Tuning an antibody Fv against a Streptomyces GntR family regulator

How do you bind a surface where acids, bases and hydrophobic groups sit side by side? A charge that suits one target residue can repel its neighbor, and covering any charged group costs it some of its water. That is the problem posed by this site on a GntR family transcriptional regulator from Streptomyces, whose sequence here may be just one domain.

Target: MTRPSRAAIIERKIRSGEYPPGTRLPGELTMTHEHKVGPGTVRRALDILRDRGLVVTVRARGSFVYDPLPPAPEM

Starting Fv: VH: EVHLQQSGPELVKPGASVKMSCKTSGYPFDRYPIHWMKQSHGKSLEWIGGILPALNDVTYNQKFKVRATLTVGRSSSTAYMDLRSLTSEDSAVYYCVRDKESSDYYDLVWGAGTTVTVSS VL: DIVLTQSPGSLTVSLGQRATISCRASESLISDGRNLLHWYQQKPGQSPKLLIYRASNLDFGIPARFNGSGSGTDFALTINPVEADDVATYFCQQDKSVPLTFGGGTKLEIK

This is the structural model for those sequences.
């Protein structure tokens, strides 16, 4: 059984509304604590989500959930 | 390939306004901020502000907020800066910059700049 | 506003020698364990070119003779050995807080 990636876990939280569209994500340190992973893992997950159009990042202001959400990837 | 095409040089008189453009290609325009920078001849850079097209979110350097307006045309993938009430102090090169955050690198693409000359 | 103070304002070195440029911030640039200080090279008539990001990481394609060091408030860019192609103005820049700010620049010349 394959463990879901951190990006997939965060995407699930976005799509469930725990991180609502158009809102600011918690800071990287906060997410590191909440997800019980290292900061590098959170950062790489955010890279994946930015590349897939789920997250947008503004320097010195933070990361935001894109609105509207793109369709879920096919599986 | 990511490309930012800036509008041509402007020669204007004091008191005028100028609206310059930054047409982008090669990436999803809505997803990443565009920053605007000012560089007077022989001087360092000053950040004017940044705009995130997806959320129509604009942040200004307070120094420029009264006279600068950042907008986008999403259908044309173009960012704009309107600078009003020009003086000789506004003579500079103005750059647009696409900013893509990444954990492994710092991904910026600069336009070539728009030269504005304000002369009486 | 975070003030970045570069020194020297200009620097003349011999070809093949070492050049060191300093950047001092008015407050720590550490955020989430990273130093949010970047170095740019600018030649006349060109846009700035990123050399070093987050204090010490070389941008893609930048020669290893460029080196960034420092943390918190004190940072340095070292060029060793200096080559003719390095004649330019160098800037530090922070993105820890808005407004984003730049150092005043250092002109490097070869005698």
């Amino acid at each position: 059984m394959t463990r879901p990636s951190r990006a997939a876990i965060i995407e699930r939280k976005i799509r469930s509304g725990e991180y609502p569209p158009g809102t600011r994500l918690p800071g990287e340190l906060t997410m590191t604590h909440e997800h019980k992973v290292g900061p590098g893992t959170v950062r790489r997950a955010l890279d994946i989500l930015r590349d897939r159009g789920l997250v947008v990042t503004v320097r010195a202001r933070g990361s935001f959930v894109y609105d509207p959400l793109p369709p879920a990837p096919e599986m | 390939e990511v490309h930012l095409q800036q509008s041509g040089p402007e020669l204007v008189k004091p008191g005028a306004s100028v609206k310059m453009s930054c047409k982008t290609s090669g990436y999803p325009f809505d997803r990443y901020p565009i920053h605007w920078m000012k560089q007077s001849h022989g001087k360092s850079l000053e950040w004017i502000g940044g705009i995130l097209p997806a959320l129509n979110d604009v942040t200004y350097n307070q120094k420029f907020k009264v006279r600068a307006t950042l907008t986008v045309g999403r259908s044309s993938s173009t960012a704009y800066m309107d600078l009003r009430s020009l003086t000789s102090e506004d003579s500079a090169v103005y750059y647009c910059v696409r900013d893509k955050e990444s954990s492994d690198y710092y991904d910026l693409v600069w336009g070539a700049g728009t030269t504005v000359t304000v002369s009486s | 506003d975070i003030v970045l103070t570069q020194s020297p304002g200009s620097l003349t070195v011999s070809l093949g020698q070492r050049a060191t440029i300093s950047c001092r911030a008015s407050e720590s640039l550490i955020s989430d364990g990273r130093n949010l200080l970047h170095w740019y090279q600018q030649k006349p008539g060109q846009s700035p070119k990123l050399l070093i990001y987050r204090a010490s990481n070389l941008d893609f394609g930048i020669p290893a003779r460029f080196n960034g060091s420092g943390s918190g408030t004190d940072f340095a860019l070292t060029i060793n050995p200096v080559e003719a192609d390095d004649v330019a103005t160098y800037f530090c820049q922070q993105d820890k807080s808005v407004p984003l700010t730049f150092g005043g620049g250092t002109k490097l010349e070869i005698k």

Every structure and binding effect below is computed, not measured. Numbering runs sequentially along each chain, and antibody residues are marked VH or VL. Each step makes its swaps on the baseline, meaning the best design so far.

Step 1. VH K100Y+E101V, in CDR-H3, is predicted to bind better and becomes the baseline. VH Tyr100 replaces a salt bridge to target Asp51 with a hydrogen bond and packs against Arg50. VH Val101 keeps the backbone hydrogen bond to target Arg50 and lies against Arg59, which the glutamate held by a salt bridge. Packing may be worth more here than those ion pairs, but the pose also shifts, adding contacts with target Gly22, Val56 and Tyr66, so neither swap gets sole credit.

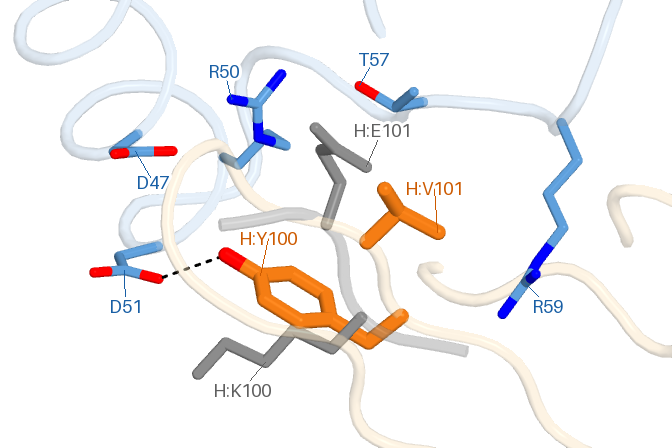
VH K100Y+E101V near target Arg50, Asp51 and Arg59, with old side chains gray, new ones orange and target residues blue. The close-ups each come from a single predicted structure, whose polar contacts are dashed; the text follows the consensus of the predictions, so the two can differ.

Step 2. With VH Y100V+V101S, predicted binding is far worse. The model finds no reliable placement, so there are no new contacts to compare. Valine cannot make the tyrosine's hydrogen bond to target Asp51, and serine offers Arg59 less nonpolar surface; either loss could matter.

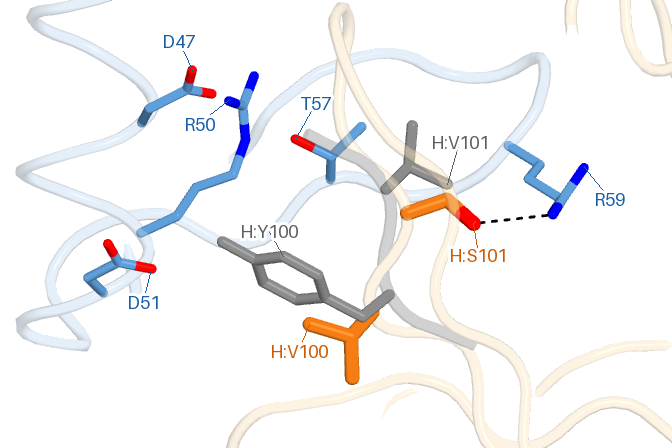
VH Y100V+V101S with target Arg50, Asp51 and Arg59.

Step 3. VH A54T, in CDR-H2, leaves predicted binding about the same, and the baseline stays. Threonine rests on target Tyr66 as alanine does and adds a hydrogen bond to the Asp67 backbone. That bond may only repay the cost of taking the hydroxyl out of water.

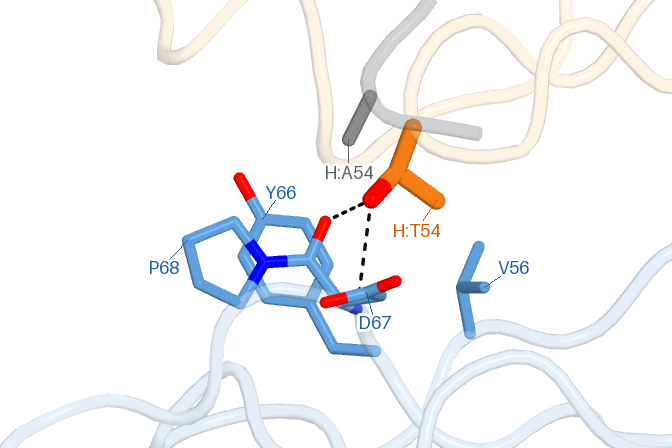
VH A54T beside target Tyr66 and Asp67.

Step 4. VH D30L plus VL D32E (D30L+D32E) is predicted to bind better, and both carry forward. VH position 30, in CDR-H1, only grazes target Tyr66 either way. In CDR-L1, VL Glu32 keeps the backbone hydrogen bond to target Arg43 and now hydrogen bonds to the backbone of Glu28 and Leu29, despite the nearby Glu28 charge. Its extra reach is a plausible explanation, though the swaps are not tested separately. Meanwhile, VH Val101 gains packing on target Thr57 and loses its bond to Arg50.

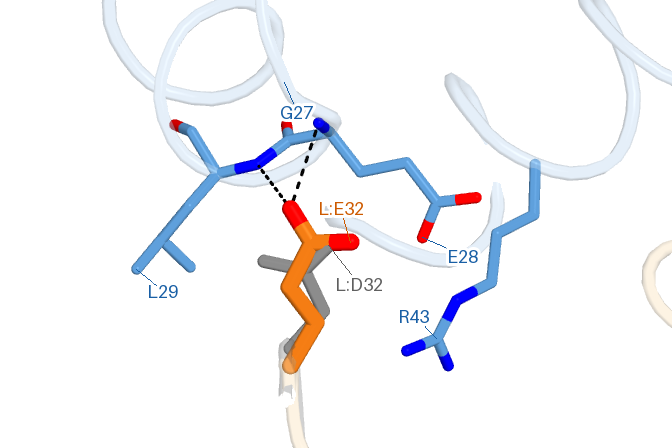
VL D32E with target Glu28, Leu29 and Arg43.

Step 5. VH P33W is predicted to bind worse. This CDR-H1 proline sits against target Val56, whereas tryptophan contacts Val58 instead. The large ring may fit this strand poorly, or the loop may miss proline's rigidity.

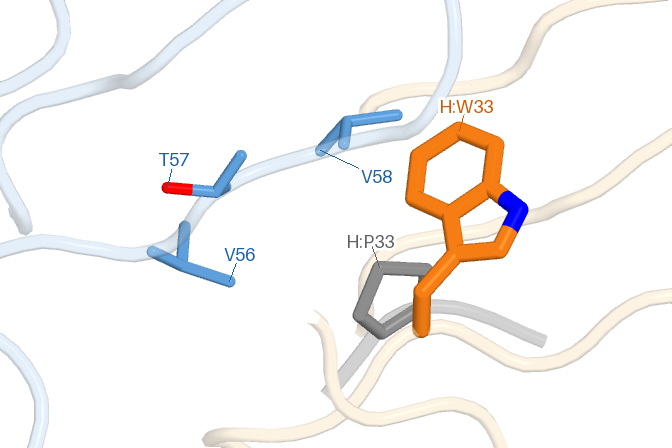
VH P33W near target Val56 and Val58.

Step 6. VH D57L gives better predicted binding and joins the baseline. This CDR-H2 position trades a salt bridge with target Arg61 for packing against Phe64. An exposed ion pair is often worth little, so covering an aromatic ring with leucine is probably the better deal.

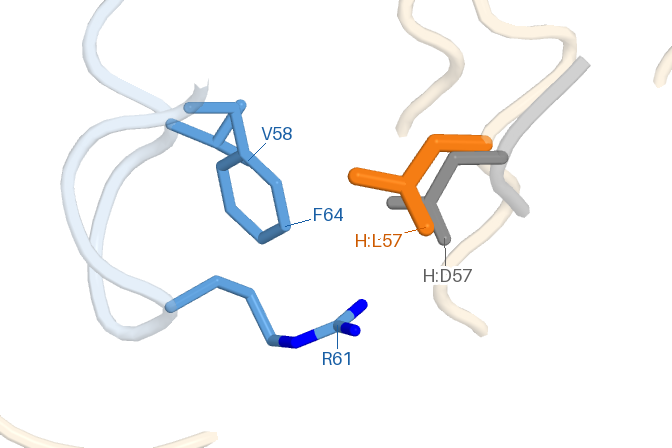
VH D57L with target Arg61 and Phe64.

Step 7. The VL L36Q design is predicted to bind better, so it takes over as the baseline. Neither residue at this CDR-L1 position makes lasting contact with the target. Nearby VL Glu32 gains packing on target Gly27, while VH Arg31 loses contact with Gly53. An indirect effect on the loop is possible, but the contacts do not settle it.

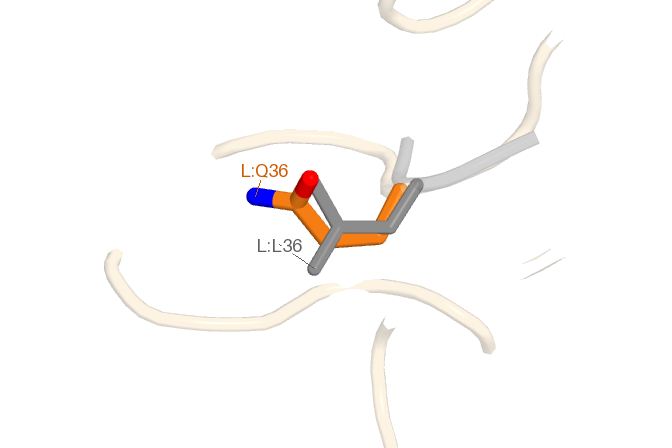
VL L36Q, with no target residue close enough to draw.

Step 8. For VH A54V+S103Y, the prediction is worse binding. VH Val54 still rests on target Tyr66. In CDR-H3, VH Tyr103 keeps the packing on target Arg43 and the backbone bond to Asp47, but loses serine's side-chain hydrogen bond to that acid. I suspect this loss, since similarly shaped threonine is tolerated at VH 54, but the pair leaves it unproven.

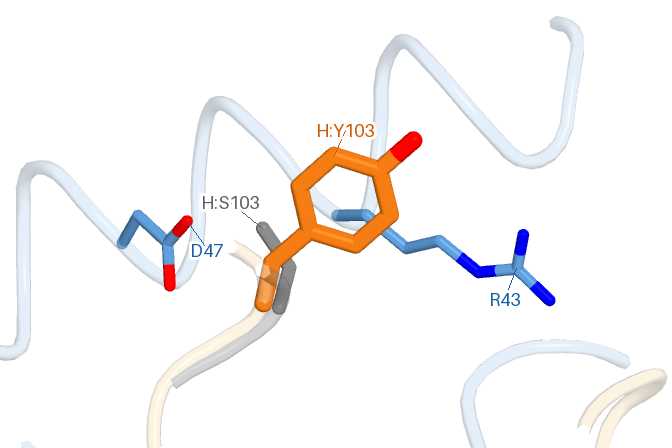
VH S103Y beside target Arg43 and Asp47.

Step 9. VH L57Y+T59R is predicted to bind far worse. VH Tyr57 still reaches target Phe64. VH Arg59 gives up threonine's hydrogen bond to target Arg61 for one to the backbone of target Arg59, and some VL contacts disappear. Adding a positive charge near these arginines looks unfavorable, although the bulkier tyrosine could contribute.

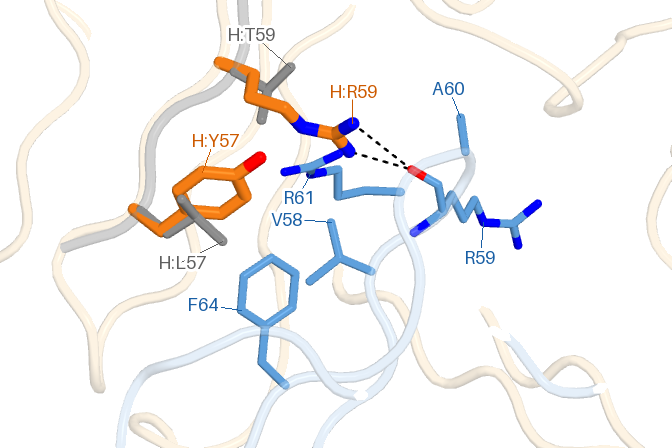
VH L57Y+T59R with target Arg59, Arg61 and Phe64.

Step 10. Predicted binding gets worse with VH S102V. Both side chains merely brush target Asp47 and Arg50, but VH Tyr100 loses its hydrogen bond to Asp51. A beta-branched residue may bend CDR-H3 enough to displace that neighbor.

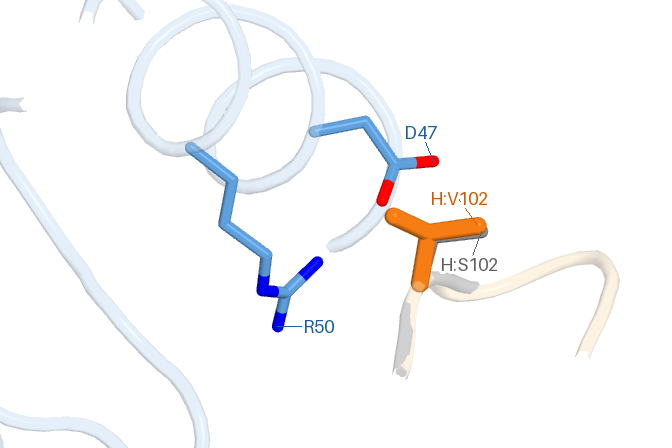
VH S102V near target Asp47 and Arg50.

Step 11. VH P33Q plus VL R34K (P33Q+R34K) is predicted to bind worse. VH Gln33, like tryptophan, contacts target Val58 instead of Val56. In CDR-L1, VL Lys34 keeps the salt bridge to target Glu28 but loses arginine's packing on Arg43 while staying near its positive charge. Either change could be responsible.

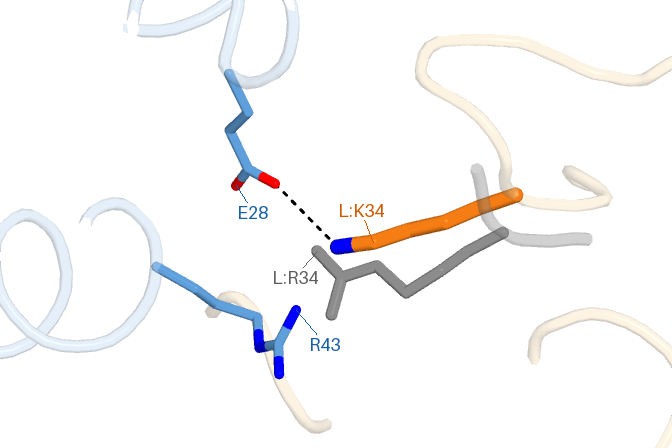
VL R34K with target Glu28 and Arg43.

Step 12. VL D95T, in CDR-L3, also comes out worse in predicted binding. Threonine still touches target Arg59 but cannot form aspartate's salt bridge. Several antibody side chains surround this arginine, so it probably needs charge compensation more than an exposed one would.

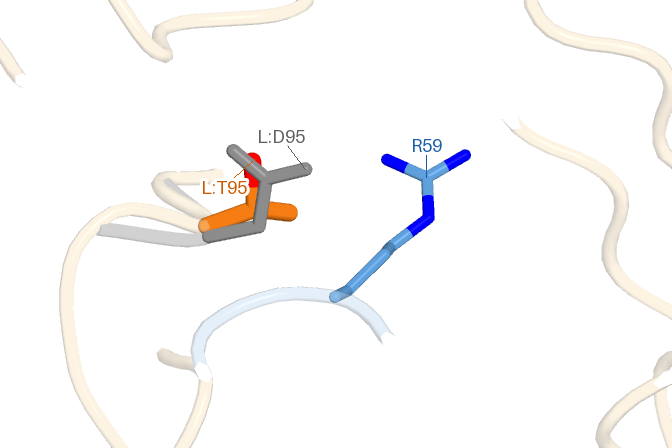
VL D95T beside target Arg59.

Step 13. VH L57V is predicted to bind worse. The shorter valine loses target Phe64 and only skims Arg61. This supports the reading that leucine helps by reaching the ring, and that being hydrophobic is not enough.

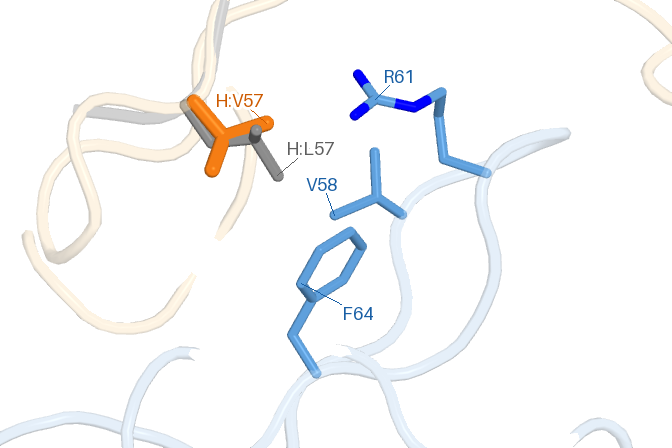
VH L57V near target Arg61 and Phe64.

Step 14. With VH D99Y, the design is predicted to bind far worse. The CDR-H3 aspartate packs against target Arg59 and forms a salt bridge with it, while the tyrosine version yields no trustworthy complex. Lost charge and added bulk are both candidates.

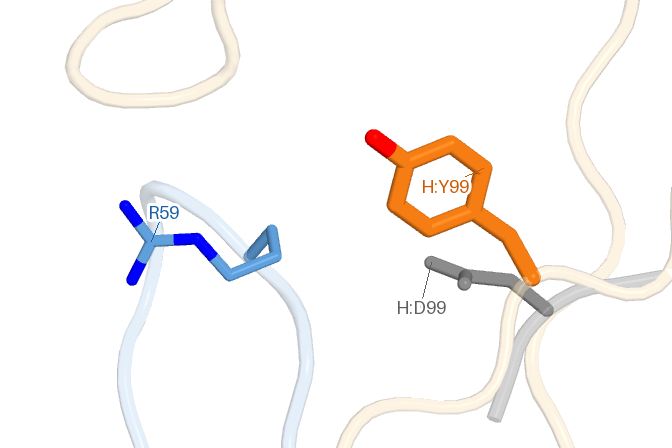
VH D99Y with target Arg59.

Step 15. VH D99N is likewise predicted to bind far worse. Asparagine is nearly aspartate's size and still packs on and hydrogen bonds to target Arg59, but the salt bridge is gone, as is VL Leu100's contact with that arginine. Together with the tyrosine result, this points to the negative charge itself.

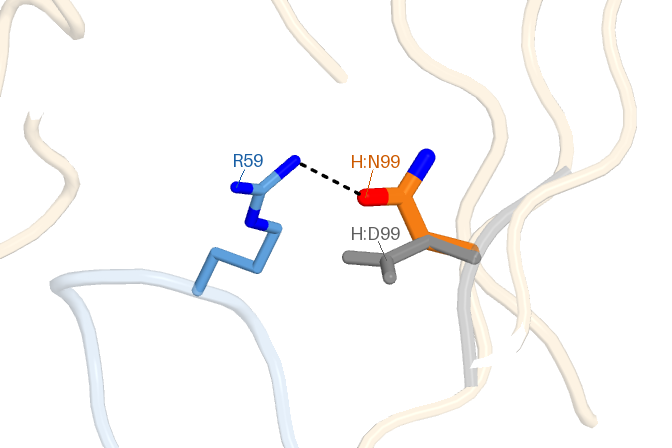
VH D99N beside target Arg59.

Step 16. The prediction for VH L52P is worse binding. Proline still touches target Val56, and CDR-H1 gains contacts. However, VH Leu55 pulls away from target Gly22 and Asp67, and VH Val101 from Thr57. Proline's backbone constraint may reshape CDR-H2.

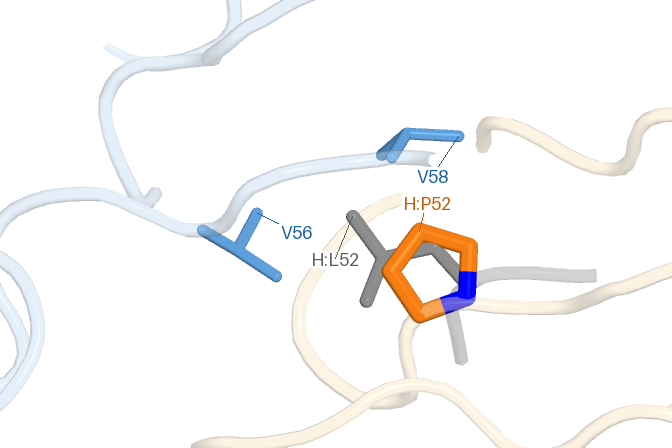
VH L52P near target Val56 and Val58.

Step 17. VH Y32I+P33I is predicted to bind worse. VH Ile32 loses the tyrosine's faint contact with target Tyr66, and VH Arg31 stops packing on that ring. VH Ile33 covers both target Val56 and Val58, yet the extra contact does not rescue the pair, perhaps because CDR-H1 changes shape.

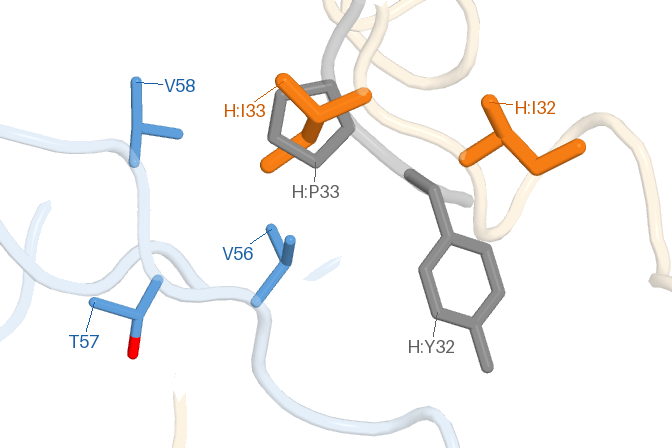
VH Y32I+P33I with target Val56 and Val58.

The best design overall is the step 7 baseline, carrying VH D30L+D57L+K100Y+E101V and VL D32E+L36Q. It is predicted to bind far better than the starting Fv, with a confidently modelled interface.

Final Fv: VH: EVHLQQSGPELVKPGASVKMSCKTSGYPFLRYPIHWMKQSHGKSLEWIGGILPALNLVTYNQKFKVRATLTVGRSSSTAYMDLRSLTSEDSAVYYCVRDYVSSDYYDLVWGAGTTVTVSS VL: DIVLTQSPGSLTVSLGQRATISCRASESLISEGRNQLHWYQQKPGQSPKLLIYRASNLDFGIPARFNGSGSGTDFALTINPVEADDVATYFCQQDKSVPLTFGGGTKLEIK

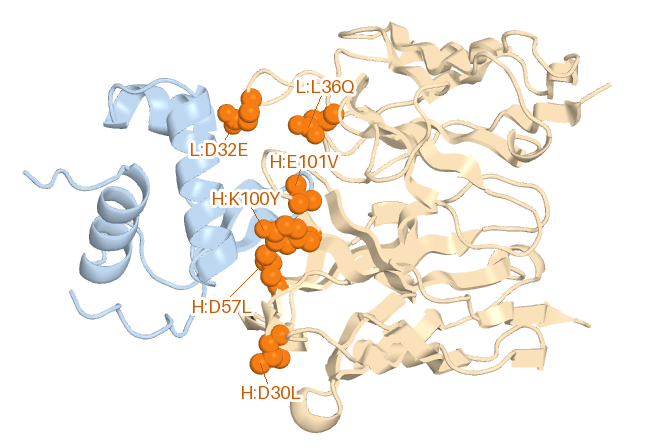
The final complex, with the target pale blue, the Fv pale orange and side chains that differ from the start as orange spheres.

So what does this target want? The predictions most clearly favor acids around target Arg59, at VH 99 above all and also at VL 95, with packing from VH Val101, VH Tyr106 and VL Leu100. Along target Val56, Phe64 and Tyr66, they favor fitted nonpolar side chains: proline at VH 33 and leucine at VH 52 and 57, alongside VH Leu55 and a small residue at VH 54.

On the helices, the favored design has VH Tyr100 hydrogen bonding to target Asp51, VH Ser103 to Asp47, and VL Glu32 reaching the backbone at Glu28 and Leu29, with VL Arg34 pairing with Glu28. These preferences are less certain because they come from paired swaps. VL Gln36 is favored without a steady target contact.

The predictions argue against neutralizing the acids at target Arg59, shortening VH Leu57, shrinking VH 100 and 101 together, and probably adding positive charge near target Arg61. They also discourage swaps likely to disturb loop shape, such as replacing VH Pro33, putting proline at VH 52 or placing valine at VH 102.